Target, a DUF7674 family protein from the Chryseobacterium group: MNKLNEEKAVEYIKQSFPKMESEIFSISGEHNFGCVLQLMVDRTKMLLDESNLFEIIEVIKKTEWIYKNGNSYVRYMIENIFVLCFNSLKKRAQTQQWKIIEQEICSDFLTIYNHQTQNNKMINSNY

Starting design, an 80-residue minibinder: PTPEEIVEAFKELAESMTPDEIMALFKAVFRVMRTVKEEFGDELADLANLLQSILNALAEKMEEGVEEEERRRRRGRGGQ

Computed backbone of the complex, before any changes:
Amino acid sequence: MNKLNEEKAVEYIKQSFPKMESEIFSISGEHNFGCVLQLMVDRTKMLLDESNLFEIIEVIKKTEWIYKNGNSYVRYMIENIFVLCFNSLKKRAQTQQWKIIEQEICSDFLTIYNHQTQNNKMINSNY
Amino acid sequence: PTPEEIVEAFKELAESMTPDEIMALFKAVFRVMRTVKEEFGDELADLANLLQSILNALAEKMEEGVEEEERRRRRGRGGQ
Repeated sequence: MNKLNEEKAVEYIKQSFPKMESEIFSISGEHNFGCVLQLMVDRTKMLLDESNLFEIIEVIKKTEWIYKNGNSYVRYMIENIFVLCFNSLKKRAQTQQWKIIEQEICSDFLTIYNHQTQNNKMINSNY
Repeated sequence: PTPEEIVEAFKELAESMTPDEIMALFKAVFRVMRTVKEEFGDELADLANLLQSILNALAEKMEEGVEEEERRRRRGRGGQ
């Protein structure tokens, strides 16, 4: 299987977002993909505060490409770090901002996000 | 305890955890590391480096767990 490993995924992020390169360089070690994804989440929230929806959509689209081509670990990390942040993005965004962003999210990510939301409803359910 | 002993203790702890449990710990440690770097900078560089080493170790253990789960699923599906 010639699926993207975490090292190749980080290189793709560096090439896709040159502005992040110095920040990613400061994260040492071979197993840094989780940290890079956390930085991507932080950057996405900053971009939302700046109303830079175009760049947010670019982040989402590039991460979807990594997900589609990634190995089991890469996919696991994206689901549990990046997709999981959609709930906080929705809460942080104005309604119109979220509507614009949501329209650009692929079906795979929406399916994952909806399952995560359903799990939260079950946890909060009173019997 | 030395930094190396602390990292090994986290590796040992992670040996008994699922990838989801390690992920929760990973996120918590990451936020602590970011806070240390933002609020103290070079004053606590050794602590930030230790936290980074812990994160790398937790990520390695998460990867091992995810790959092991994937291998088990393939054996169950493939019958090989």

The binder lays its second and third helices against a mostly helical site. On the target, Tyr73, Tyr76, Met77 and Ile81 offer aromatic and aliphatic surface, beside a stretch running from the Ile27–Asn32 loop through Gly34, Cys35 and Gln38 to Asp42. All structures and effects on binding here are computed, not measured, and may be mistaken. The starting design is the current lead until a variant surpasses it.

## Trial 1: R31Q/E63V

Binder Arg31 has no steady target contact. Binder Glu63 hydrogen-bonds to target His31 and rests on Tyr73, close to the like-charged Glu6. Predicted binding is greatly reduced. Gln31 finds no partner, Val63 keeps only the packing on target His31 and Tyr73, and binder Ala59 loses its backbone hydrogen bond to Tyr73. The lost polar contacts may outweigh any relief of repulsion.

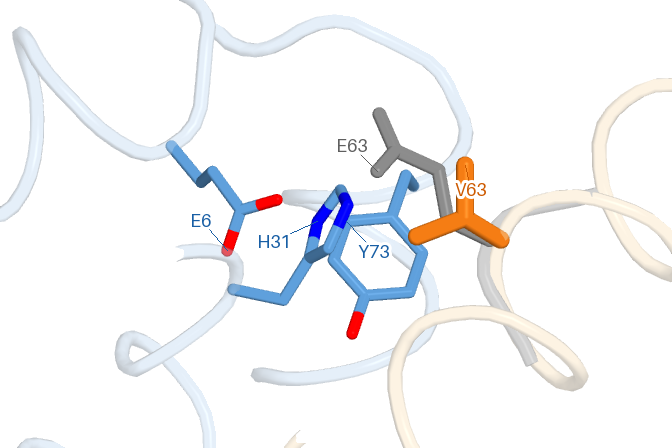
E63V beside target Glu6, His31 and Tyr73, with the old side chain gray, the new one orange and target residues blue. Throughout, dashed lines are the polar contacts of just the one model drawn; the discussion ignores those that don't recur across predictions.

## Trial 2: R34D/L55I

In helix 2, Arg34 forms salt bridges with target Glu23 and Asp42; in helix 3, Leu55 lies against target Cys35. The pair is predicted to be very harmful, and the binder has no reliable placement. Aspartate facing two carboxylates probably turns attraction into repulsion, though the branched isoleucine could contribute.

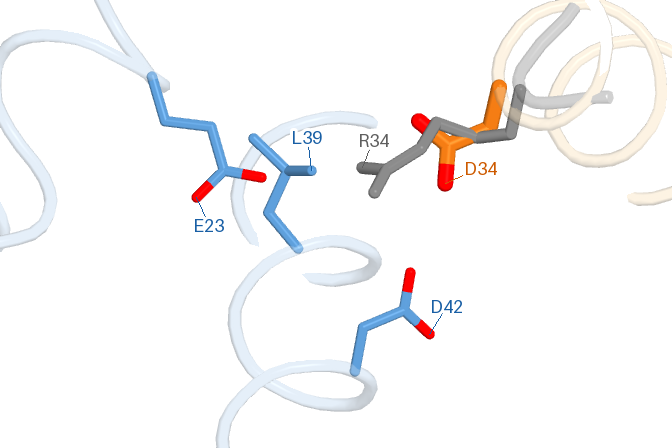
R34D, overlaid on the current lead's pose, with target Glu23, Leu39 and Asp42.

## Trial 3: M23W/E63F

Binder Met23 nestles among target Tyr76, Met77, Asn80 and Ile81, while binder Glu63 meets target His31 and Tyr73. With both aromatic, predicted binding is sharply reduced. Trp23 keeps its neighbors and hydrogen-bonds to Tyr76, and Phe63 retains packing only. Binder Pro19 and Asp20 lose their backbone bonds to Tyr76, suggesting that added bulk displaces the start of helix 2.

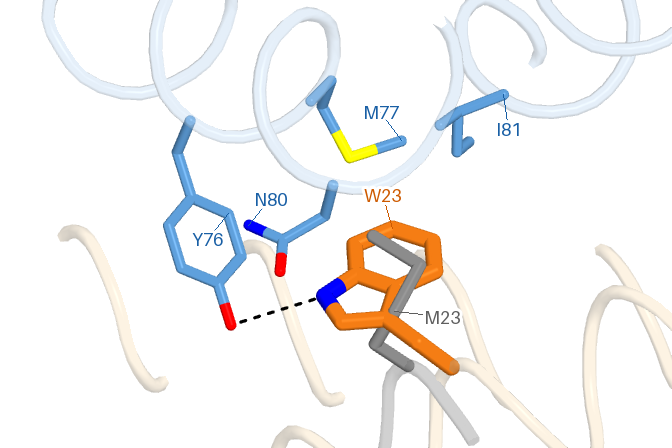
M23W among target Tyr76, Met77, Asn80 and Ile81.

## Trial 4: F26L/R31Y

Binder Phe26 covers target Gly34 and Cys35, and binder Arg31 has no regular partner. These swaps are predicted to be severely harmful, leaving the docking uncertain. Leucine may cover the surface over glycine less well than a flat ring, but its effect cannot be separated from that of Tyr31.

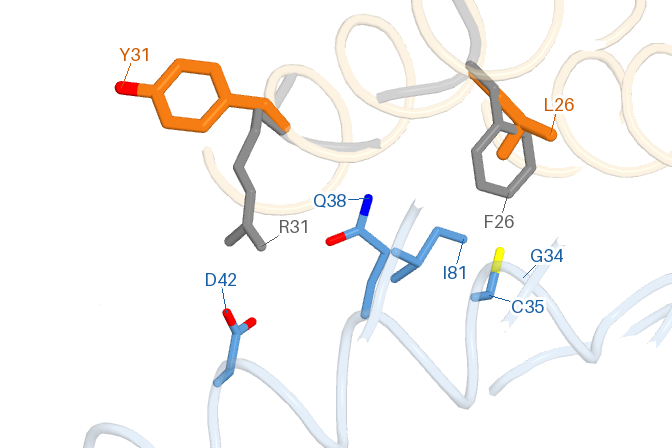
F26L/R31Y, superimposed on the current lead's pose, with target Gly34, Cys35, Gln38, Asp42 and Ile81.

## Trial 5: D20K/K27L

Binder Asp20 hydrogen-bonds to target Tyr76 through both backbone and side chain. Binder Lys27 lies along target Ile81 and bonds to the backbone of Asn80. Predicted binding is much reduced. Lys20 keeps only the backbone bond, and Leu27 merely grazes target Gln38, Asn80 and Ile81. Leucine lacks lysine's reach and donor group, which plausibly explains part of the loss.

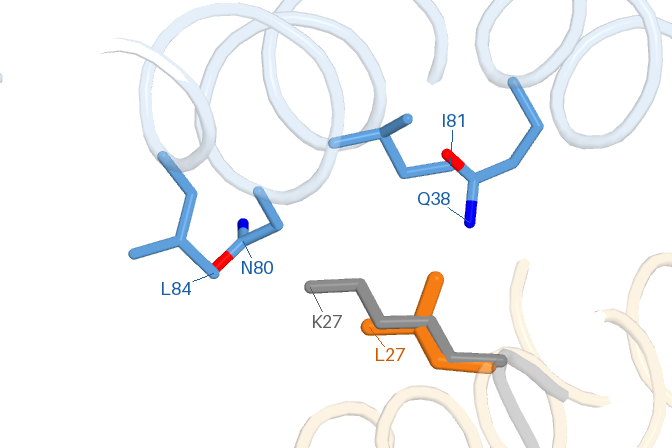
K27L near target Gln38, Asn80, Ile81 and Leu84.

## Trial 6: D20E/Q52E

Binder Asp20 holds target Tyr76 by hydrogen bonds, and binder Gln52 leans on target Ile27. The pair is predicted to be harmless, with no clear gain, so the current lead stays. Glu20 only brushes Tyr76 and binder Glu63 loses its bond to target His31, but Glu52 gains one to target Ser28. Either the new bond compensates or the lost ones matter little.

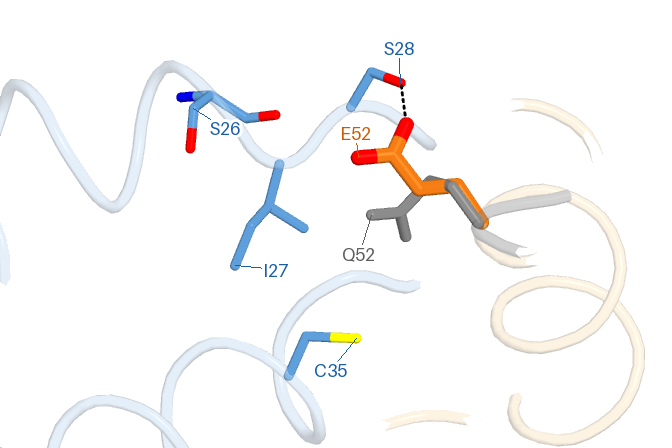
Q52E beside target Ser26, Ile27, Ser28 and Cys35.

## Trial 7: D20V/M23H

Both binder residues engage target Tyr76, and Met23 also reaches Met77, Asn80 and Ile81. Predicted binding is drastically reduced, and no dependable binding geometry emerges. Valine cannot hydrogen-bond through its side chain, and a stiff, polar histidine probably suits this largely hydrophobic patch less well than flexible methionine.

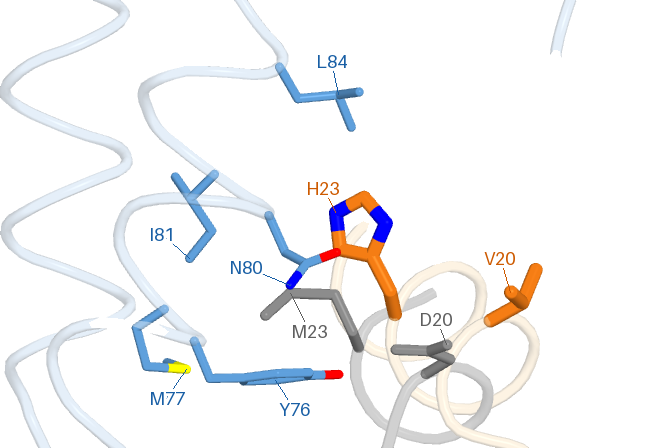
D20V/M23H, placed on the current lead's pose, with target Tyr76, Met77, Asn80, Ile81 and Leu84.

## Trial 8: F26N/R31G

These swaps remove the binder's ring from target Gly34 and Cys35, along with the unpaired Arg31 side chain. Together they are predicted to be strongly harmful. Neither new residue keeps steady contact with the target, although binder Met62 now touches target Tyr73. Lost hydrophobic cover is a likely cause, and glycine may also loosen helix 2.

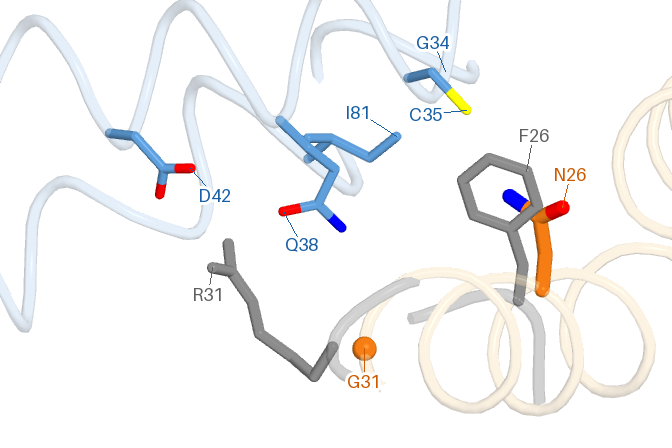
F26N/R31G with target Gly34, Cys35, Gln38, Asp42 and Ile81.

## Trial 9: K27E/V66D

Binder Lys27 contacts target Asn80 and Ile81, while binder Val66 sits against target Ser72, Tyr73 and Tyr76. Predicted binding is heavily reduced, and the complex has no well-defined arrangement. Glutamate cannot donate a hydrogen bond to a backbone carbonyl, and aspartate is probably costly to bury against two aromatic rings.

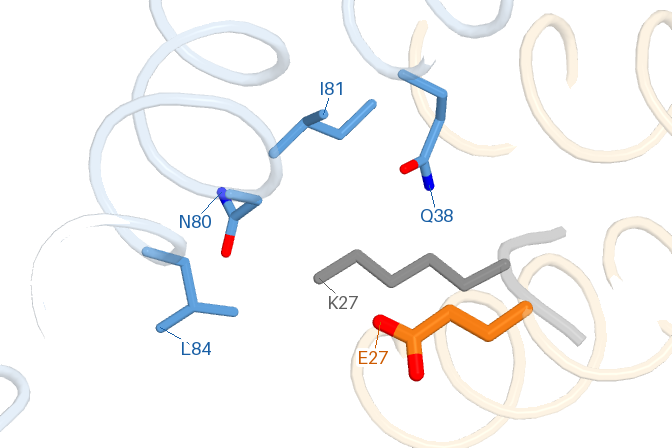
K27E, laid onto the current lead's pose, with target Gln38, Asn80, Ile81 and Leu84.

## Trial 10: K27R/R31A

Binder Lys27 bonds to the target's Asn80 backbone and lies along Ile81; Arg31 has no lasting contact. The combination is predicted to be highly harmful. Arg27 keeps the bond but not the packing, and Ala31 scarcely reaches target Tyr127. Binder Met23 loses contact with target Tyr76, as does binder Phe26 with target Cys35, so helix 2 may sit differently. Positive charge at binder position 27 is apparently not enough.

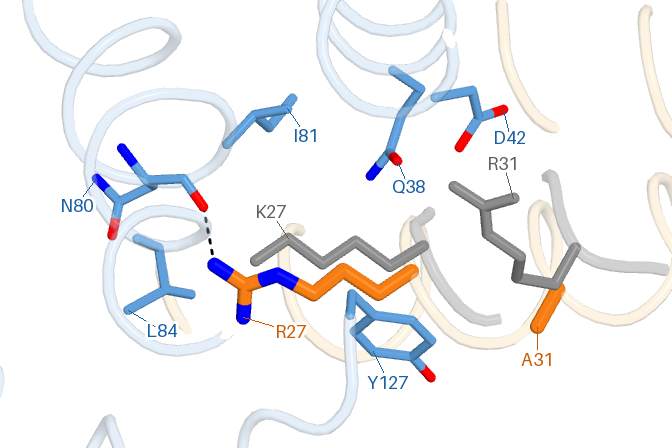
K27R/R31A with target Gln38, Asp42, Asn80, Ile81, Leu84 and Tyr127.

## Trial 11: V66Y/R74N

Binder Val66 fits against target Ser72, Tyr73 and Tyr76, whereas binder Arg74 makes no steady contact. Predicted binding is reduced by a wide margin. Tyr66 misses Tyr73, and Asn74 remains unengaged. Binder Pro19, Met23 and Glu70 lose packing on target Tyr76, Met77 and Ser72, respectively. The larger ring may wedge the surfaces apart.

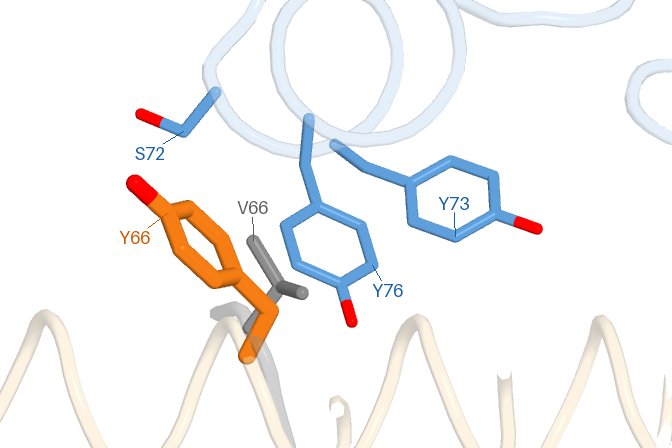
V66Y against target Ser72, Tyr73 and Tyr76.

## Trial 12: M62G/E63L

In helix 3, Met62 touches target Met77, and Glu63 meets target His31 and Tyr73. The swaps are predicted to be very harmful, and the binder's position becomes uncertain. Glycine removes a hydrophobic contact and may weaken the helix, while leucine offers no polar group to the nearby target residues.

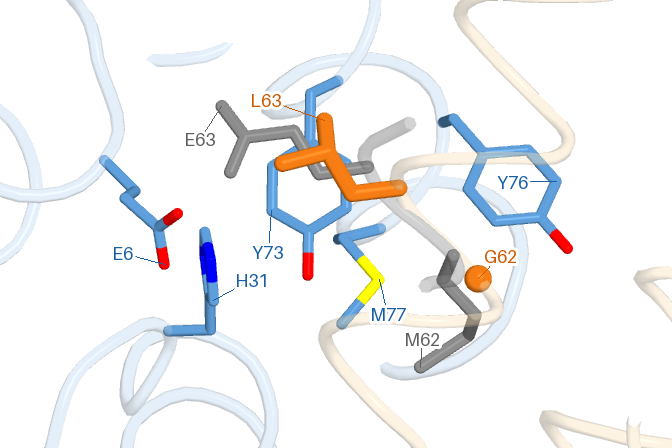
M62G/E63L with target Glu6, His31, Tyr73, Tyr76 and Met77.

## Trial 13: K27E/F30M

Binder Lys27 engages target Asn80 and Ile81, and one turn along, Phe30 rests on target Cys35 and Gln38. Predicted binding is reduced. Glu27 only skims target Asn80, Ile81 and Leu84. Met30 keeps Gln38, but both it and binder Phe26 are out of contact with Cys35. The lost hydrogen bond and thinner packing may both count.

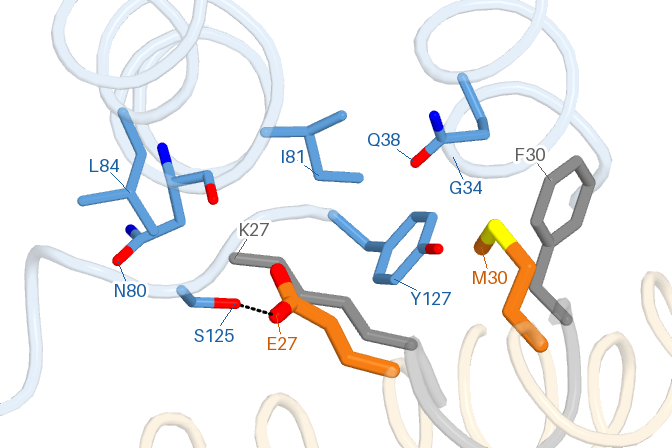
K27E/F30M with target Gly34, Gln38, Asn80, Ile81 and Leu84.

## Trial 14: F30Y/A59S

Binder Phe30 rests on target Cys35 and Gln38. Binder Ala59 touches target His31 and bonds through its backbone to Tyr73. Each swap adds a hydroxyl, and the pair is predicted to be helpful, becoming the current lead.

Tyr30 keeps the ring's packing and hydrogen-bonds to target Asp42. Ser59 keeps its backbone bond and gains a hydrogen bond to target Asn32, which binder Phe26 and Asn56 now also engage. Meanwhile binder Arg34 loses its salt bridge to Asp42, and binder Glu60 loses its packing on target His31 and Glu63 its bond to it. Adding polar contacts with little extra bulk probably explains the gain, though neither swap is tested alone.

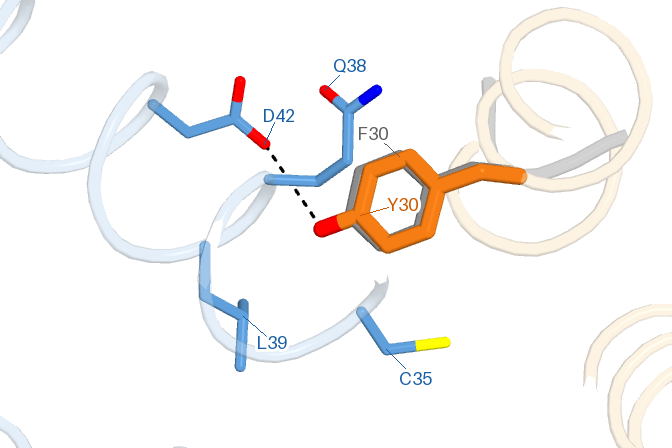
F30Y beside target Cys35, Gln38, Leu39 and Asp42.

## Trial 15: E63K/E69R

In the current lead, Glu63 rests on target Tyr73 near the like-charged Glu6, and Glu69 has no steady partner. Predicted binding is improved, and both swaps join F30Y/A59S in the current lead.

Lys63 keeps the Tyr73 contact, packs against Glu6 and forms a salt bridge with it. Arg69 just brushes target Tyr76, and binder Ser59 loses its backbone bond to Tyr73. Turning repulsion into attraction is the likeliest reason, which fits the earlier results: valine, phenylalanine and leucine remove the charge but cannot pair with Glu6. Arg69 may also contribute.

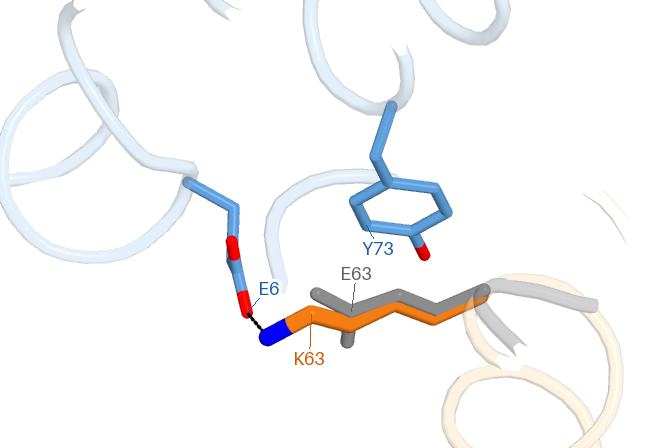
E63K with target Glu6 and Tyr73.

## Trial 16: K27L/E70R

Binder Lys27 still contacts target Asn80 and Ile81, and binder Glu70 lies against target Ser72. This pair is predicted to be harmful and is not kept. Leu27 retains the packing on Ile81 but cannot bond to the Asn80 backbone, while Arg70 hardly reaches Ser72. Either loss could be responsible.

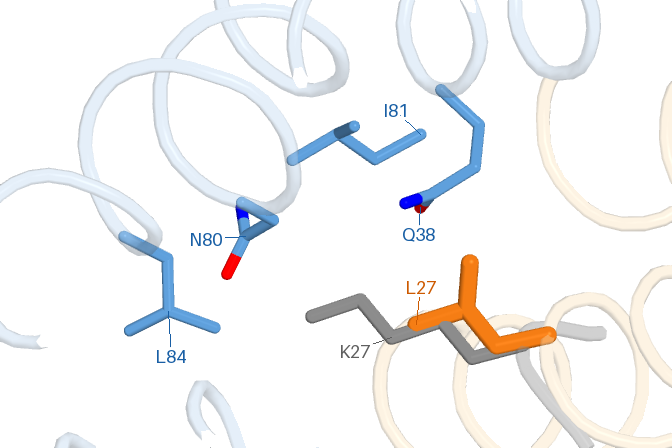
K27L among target Gln38, Asn80, Ile81 and Leu84.

## The final design and the target's preferences

The best design, from trial 15, carries F30Y/A59S/E63K/E69R: PTPEEIVEAFKELAESMTPDEIMALFKAVYRVMRTVKEEFGDELADLANLLQSILNALSEKMKEGVEERERRRRRGRGGQ

Its modelled interface is confident, and its predicted binding is improved over the start.

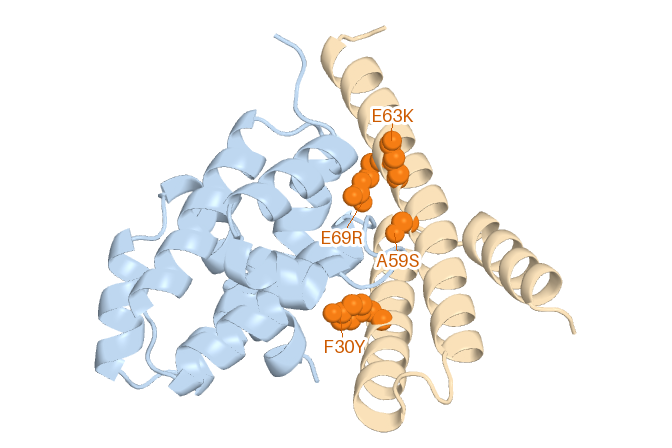
The whole final complex, with the target pale blue, the binder pale orange and side chains that differ from the start as orange spheres.

Because every swap comes in a pair, preferences at single positions are inferences. The predictions favor a closely fitted hydrophobic center: binder Met23, Met62 and Val66 against the target's Tyr73–Ile81 surface, and binder Phe26, Tyr30 and Leu55 around target Cys35.

Around that center they favor matched polar groups. Binder Lys27 reaches the target's Asn80 backbone, the Tyr30 hydroxyl meets target Asp42, binder Asn56 and Ser59 bond to target Asn32, and binder Lys63 pairs with target Glu6. Binder Arg31 is also worth keeping: although it starts without a partner, every variant replacing it fares much worse, and it forms a salt bridge with target Asp42 in the final model.

The predictions disfavor bulky rings at binder positions 23 and 66, smaller or polar replacements in the hydrophobic center, glycine within the contact helices, loss of Lys27, and acidic side chains facing the target's carboxylates.